The starting design is a nanobody modelled against a DUF4351 domain-containing protein from a Poribacteria bacterium. Every structure and outcome here is a computer prediction, not a measurement. Residues are numbered sequentially along each chain, not by an antibody scheme.

Target: MANQQGIHQGAKESTIEGILEALELRFRPNPMPDLKPILAGIDDLQRLKQLRRAAMQAETLEEFTSTLSDESL

Starting design: QVQLVESGGGLVQAGGSLRLSCAASGSTFSIHTDGWYRQAPGKERELVAAINARSGGPYYADSVKGRFTISRDNAKNTVYLQMNSLKPEDTAVYYCAAFILAEFEWYWGQGTQVTVSS

Here is the predicted structure of the unmutated complex.
Amino acid sequence: MANQQGIHQGAKESTIEGILEALELRFRPNPMPDLKPILAGIDDLQRLKQLRRAAMQAETLEEFTSTLSDESL
Amino acid sequence: QVQLVESGGGLVQAGGSLRLSCAASGSTFSIHTDGWYRQAPGKERELVAAINARSGGPYYADSVKGRFTISRDNAKNTVYLQMNSLKPEDTAVYYCAAFILAEFEWYWGQGTQVTVSS
């Protein structure tokens, strides 16, 4: 069975995929830039979950992208 | 506008090392993340490594972990990829890239060839 590190890594990967899906569905960037290098460098799962919430709730793409630049969260 | 120029590619024997450089010019303070991608003939371009321009936090693809190191010299606006223990499978055109968050877009260099012979 997966250990705690594998479970944590799986949760991060699933959260990242959720962010990408939400952005595609809601904002339809054309083309969608590769965000994996930006998101995969985030070790804090709570930060990734916050970004997923922002991707689902932001009114504009600019509102979401401002969340990416905010280091205090 | 950001312009990127790669250098340092070449021919090297397996087990050898190379250091790639990527000099950025233009609106370089706007760069959020620098990256190195590579593309071998007949394959899709793949991410190799990335570095957050502000925190310096790196990311590496599994295939290069422990062998490659990405770093950034903020004073020179230059990103490096130190490639050690090179394998023939590392043969590709290597592209540096810079993500500008305000534009939601990657800017790309023209690429530098790395060839690893057995």

The binder sits on a largely nonpolar patch of helices and loops. In CDR3, F99 packs against target P33, L35 and I38, L101 against T65, L68 and S69, and F104 against P29, P33, L35, L61 and T65. Binder W106 covers target P33, P37 and I38 and hydrogen-bonds to the backbone of target D34, which also bonds to the binder's framework Y37. Binder H32 and T33 in CDR1 meet target I38. Framework L47 and CDR2's A50 rest on target P37, and CDR2's Y59 on target A40.

Each variant is built on, and compared with, the current lead. All substitutions are in the binder.

What do T33K, R54W, F99Y and L101Y together do to target engagement? Probably weaken it greatly. The model no longer places the binder reliably. R54 in CDR2 has no stable contact to lose, but the other substitutions put bulkier, polar-tipped side chains against target I38, L35 and L68. The blame cannot be divided from this variant alone.

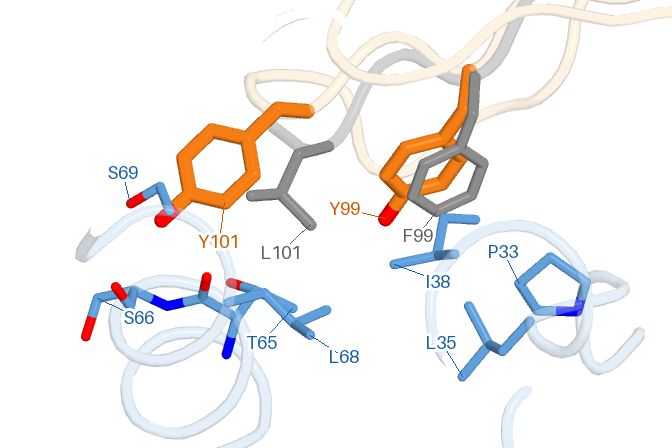
L101Y and F99Y overlaid on the earlier pose near target L35, I38 and L68, with old side chains gray, new ones orange and the target blue. These views use one predicted model apiece and draw its polar contacts as dashes; a bond that most other predictions lack is treated as absent in the text.

Consider L101V. Does it raise, lower or preserve predicted binding? It raises it, and this variant becomes the current lead. Valine keeps the packing on target T65 and L68 while letting go of S69. A shorter side chain, branched close to the backbone, may fit this helix face more easily.

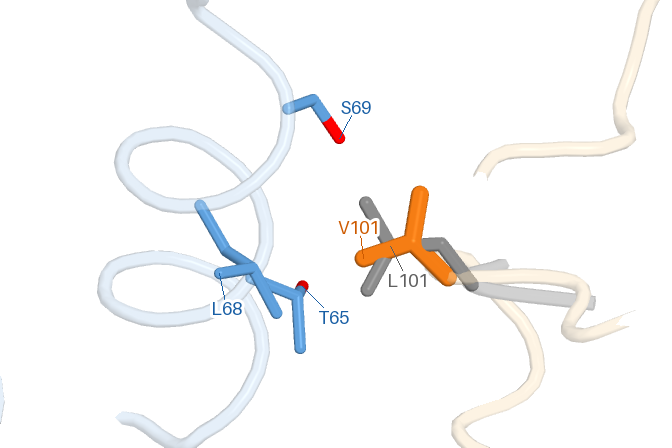
L101V beside target T65, L68 and S69.

Is it true that T33V would impair recognition of the target? True: predicted recognition falls sharply, with no dependable pose. Valine is almost threonine's shape and ought to suit target I38, so packing does not explain the loss. The hydroxyl may help hold CDR1 in shape.

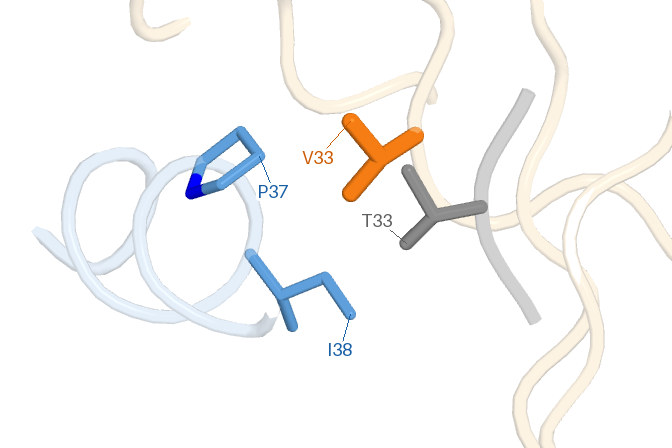
T33V near target P37 and I38.

What is the consequence of T33Q for engagement? Probably a much weaker interaction. The binder again finds no settled position. Glutamine is polar but longer and more flexible than threonine, suggesting that polarity alone is not enough beside target I38.

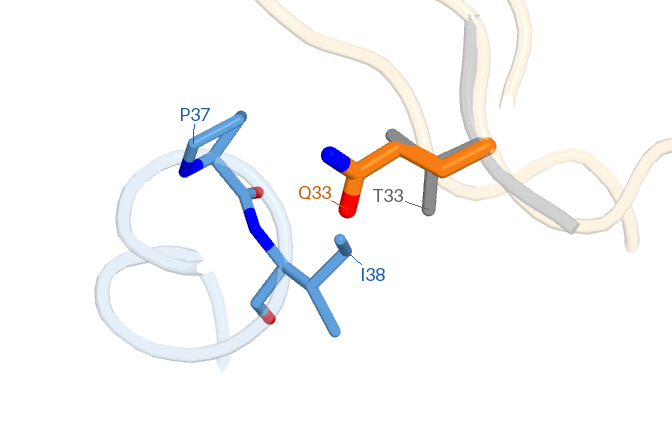
T33Q overlaid on the earlier pose near target P37 and I38.

Consider T33K, A50T, V101T and F104I together. Does modelled binding rise, fall or hold? It falls steeply, leaving the pose uncertain. The threonines add polarity against target P37 and L68, and isoleucine replaces a ring that now reaches target M32 as well. The sensitive position 33 also changes, so no single cause stands out.

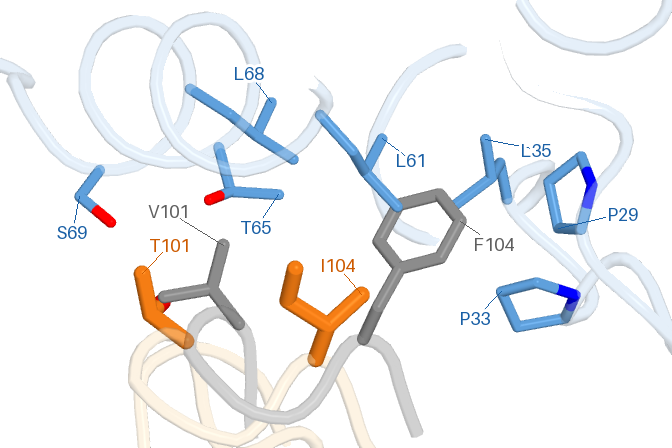
F104I and V101T overlaid on the earlier pose near target P29, L35, L61 and L68.

Would Y59K, V101I, F104T and W106M impair recognition? Yes, severely, in the prediction, and no reliable complex forms. Lysine brings charge to where Y59 lies on target A40 and G41. CDR3 loses both the F104 ring and the tryptophan that bonds to target D34, which plausibly strips away much of its grip.

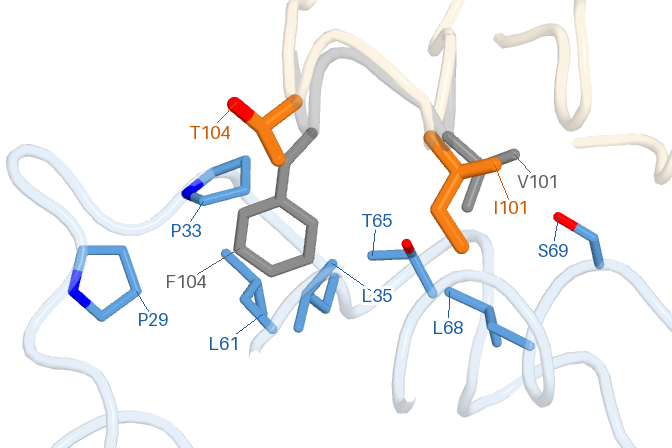
F104T and V101I overlaid on the earlier pose near target P33, L35, L61 and T65.

How do N52H, Y59R, F99I and F104Y affect engagement? They probably weaken it drastically. The model cannot settle on an arrangement. In the current lead, CDR2's N52 hydrogen-bonds to target E71, while both phenylalanines press on target P33 and L35. Disturbing any of these, or placing arginine by target A40, could be responsible.

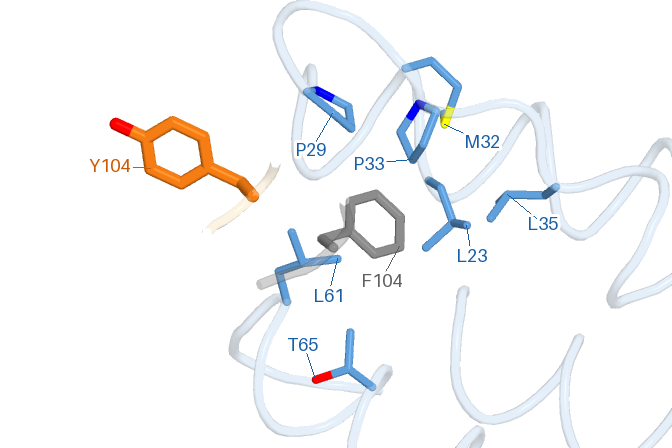
F104Y overlaid on the earlier pose near target L23, P29, M32 and L61.

Consider F99W. Does it raise, lower or preserve predicted binding? It lowers it greatly, and the pose becomes unreliable. Tryptophan is still aromatic, but its double ring may be too large for the space phenylalanine fills among target P33, L35 and I38.

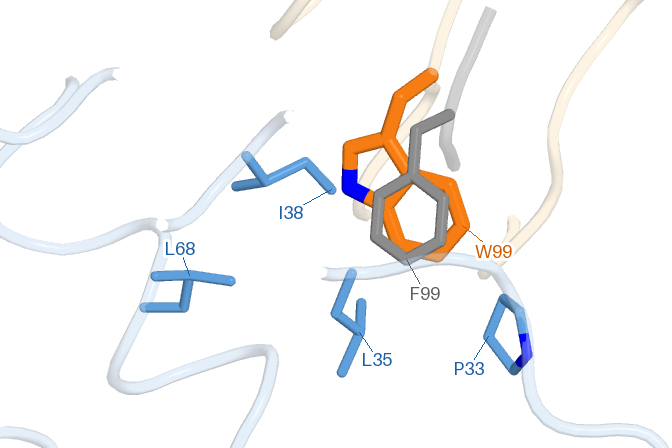
F99W near target P33, L35, I38 and L68.

Is recognition impaired by Y59P, V101I, F104Y and W106K? Yes, it is expected to be far poorer, with no convincing placement. Proline constrains the CDR2 backbone, tyrosine adds a hydroxyl among F104's mostly nonpolar neighbours, and lysine replaces a broad ring on target P33 and P37. Their separate effects are unknown.

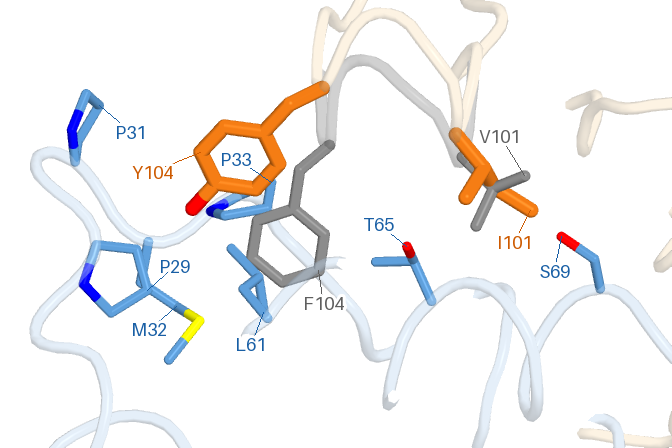
F104Y and V101I overlaid on the earlier pose near target P29, M32, L61 and T65.

What follows for engagement from Y59R with V101L? Probably a large loss, as the binder has no trustworthy pose. Leucine restores the less favored starting residue against target T65 and L68. Since the starting design docks with that leucine, suspicion falls on arginine beside target A40 and G41, though it is not tested alone.

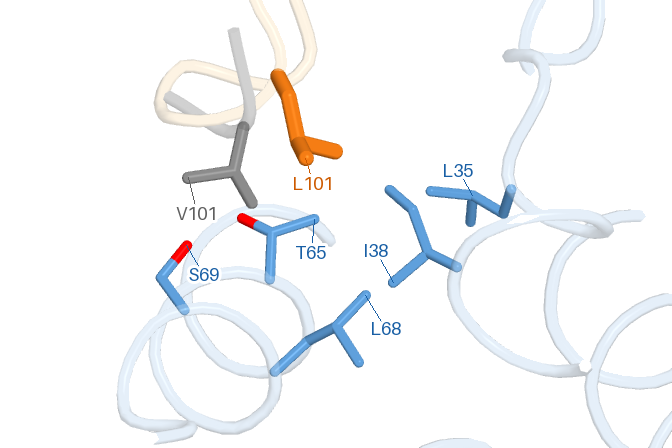
V101L beside target T65, L68 and S69.

Consider H32N. Does computed binding rise, fall or hold? It falls a long way, and the model loses track of the pose. Histidine packs on target I38, and asparagine's smaller amide may be a poor replacement for a ring against that hydrocarbon side chain.

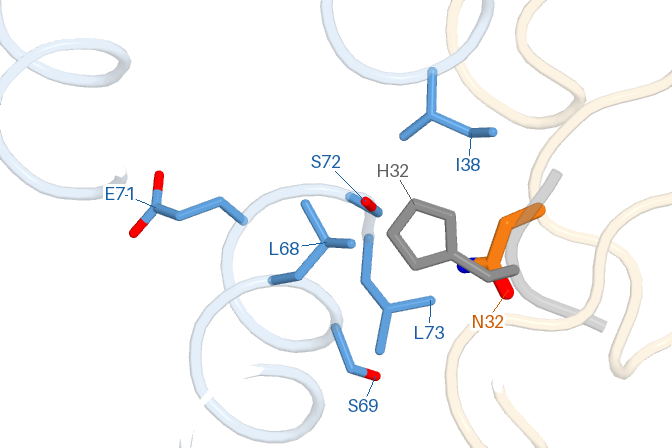
H32N near target I38, L68 and E71.

Is it true that Y59V would impair recognition? Not true: predicted recognition improves, and this becomes the current lead. Valine keeps target A40 but gives up G41, and binder A50 loosens from target P37. The contacts do not explain the gain, although a compact nonpolar group may sit more comfortably here.

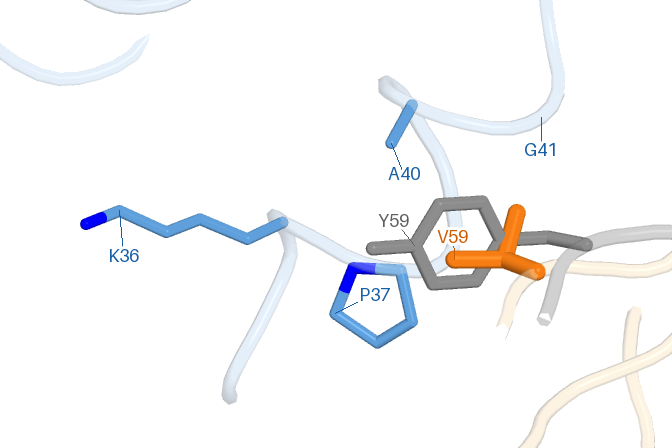
Y59V near target P37, A40 and G41.

What does T33N do to engagement? Probably weakens it greatly, leaving no stable placement. Asparagine is small and polar, but lacks the branched shape of the threonine that packs on target I38. With valine and glutamine also disfavored, the site seems to need that shape and the hydroxyl together.

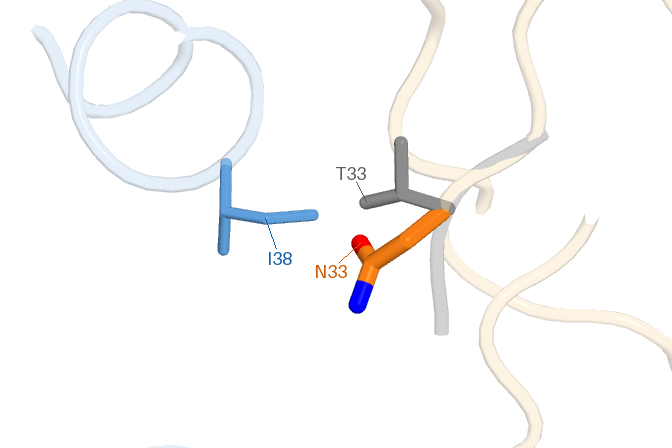
T33N overlaid on the earlier pose near target I38.

Consider V101I. Does it raise, lower or preserve predicted binding? It roughly preserves it, and valine stays. In the current lead valine reaches target T65, L68 and S69, and isoleucine does the same. Unlike leucine, both branch next to the backbone, which may matter more than length.

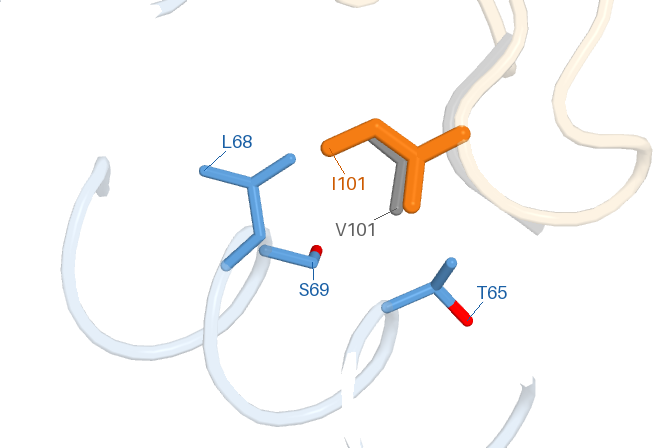
V101I beside target T65, L68 and S69.

Would A50I with G57R impair recognition? No, it is expected to improve, and both CDR2 substitutions are carried forward. Alanine only grazes target P37, whereas isoleucine packs on P37 and I38, plausibly filling a nonpolar gap. Arginine brushes target G41, where glycine had no lasting contact. Meanwhile binder V59 slips off target A40, and W106 off target P37. Neither substitution can be credited separately.

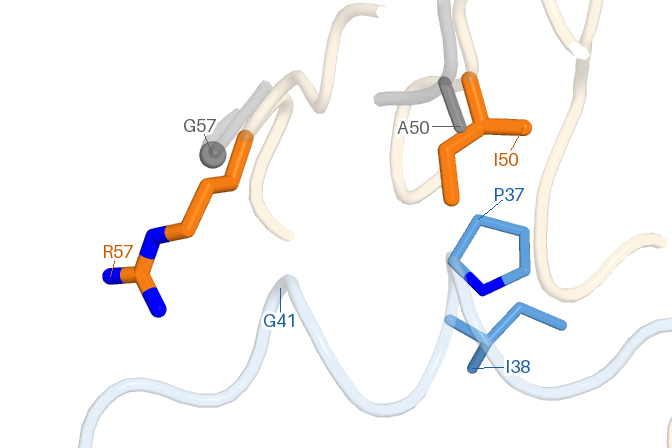
A50I and G57R near target P37, I38 and G41.

How do S30R, H32Y, N52R and E105R change engagement? They probably strengthen it, and all enter the current lead. Tyrosine packs on target I38, which histidine by now only skims, along with L68. R52 turns a glancing contact with target E71 into a salt bridge, and binder R54 pairs with E71 too. R105 in CDR3 newly grazes target P33, while position 30 in CDR1 remains out of steady contact. Binder Y37 gains packing on target D34, and V59 regains target A40. Better ring packing and complementary charge may both contribute.

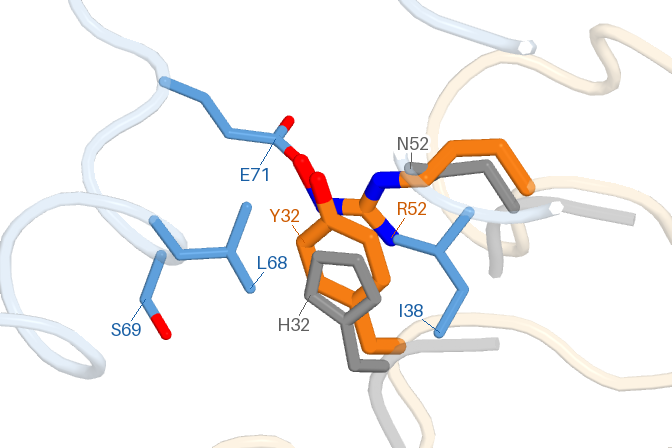
H32Y and N52R near target I38, L68 and E71.

Consider F99Y alone. Does modelled binding rise, fall or hold? It falls, so phenylalanine stays. The ring still packs on target P33, L35 and I38, and binder V101 picks up target S69, but R54 loses its salt bridge to target E71. The added hydroxyl may be awkward in this snug, nonpolar site.

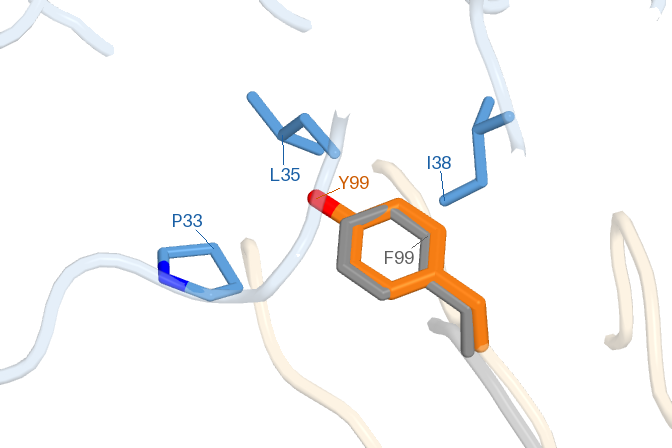
F99Y beside target P33, L35 and I38.

Is it true that D34N with A53V would impair recognition? Not true: the prediction stays about level, and neither is kept. These binder positions, in CDR1 and CDR2, have no stable target contact before or after. Binder T33 loses its packing on target I38 and R54 its bridge to target E71, at little apparent cost.

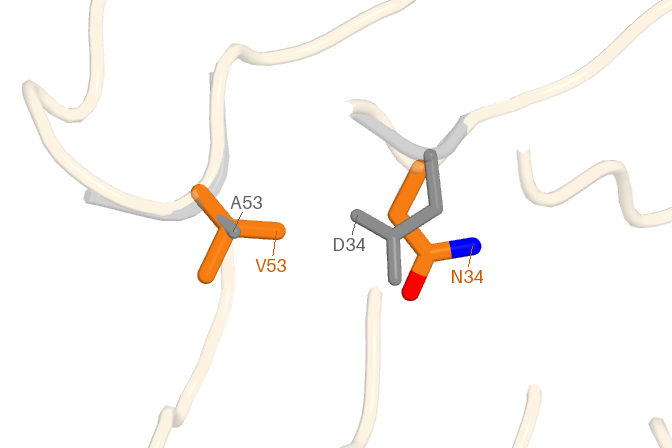
D34N and A53V in the binder, with no target residue close enough to draw.

What is the consequence of F29S for engagement? Probably no real change, and the current lead stands. Neither phenylalanine nor serine at this CDR1 position steadily touches the target, which may be why the ring is dispensable for predicted binding.

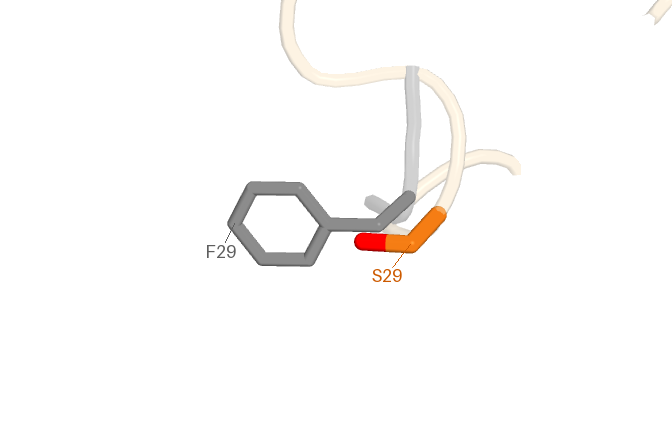
F29S, with no target residue close enough to draw.

The best design overall carries S30R, H32Y, A50I, N52R, G57R, Y59V, L101V and E105R. It is predicted to bind far better than the start, with a confidently modelled interface.

Final design: QVQLVESGGGLVQAGGSLRLSCAASGSTFRIYTDGWYRQAPGKERELVAIIRARSGRPVYADSVKGRFTISRDNAKNTVYLQMNSLKPEDTAVYYCAAFIVAEFRWYWGQGTQVTVSS

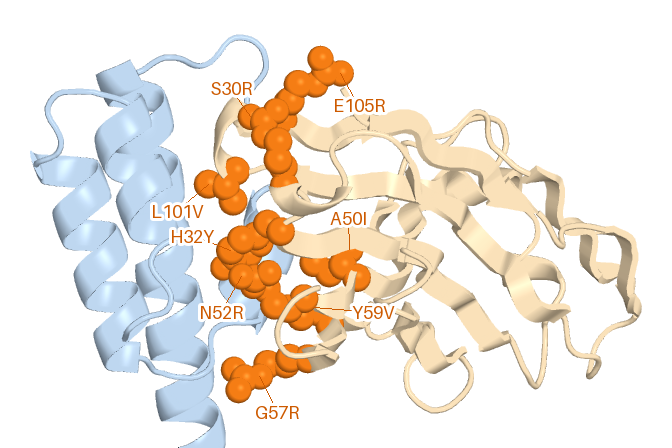
The final complex, with the target pale blue, the binder pale orange and side chains that differ from the start as orange spheres.

For this target, the predictions favor closely fitted nonpolar packing flanked by positive charge. Keep binder F99 on target P33, L35 and I38, along with T33 and a ring at position 32 beside target I38. Keep F104 and W106 across the neighbouring surface, though these are only ever replaced alongside other residues. Binder Y37 and W106 supply the hydrogen bonds to target D34.

Valine or isoleucine suits binder position 101 against target T65 and L68, valine suits 59 against A40, and L47 and I50 cover target P37. In the final model, binder R52 and R54 pair with target E71, and R57 with target D43, although these bridges are not tested individually.

The predictions argue against replacing T33, shrinking position 32 to asparagine, and enlarging F99 or giving it a hydroxyl. Positive charge at binder position 59 appears only in poorly scoring combinations and is also best avoided.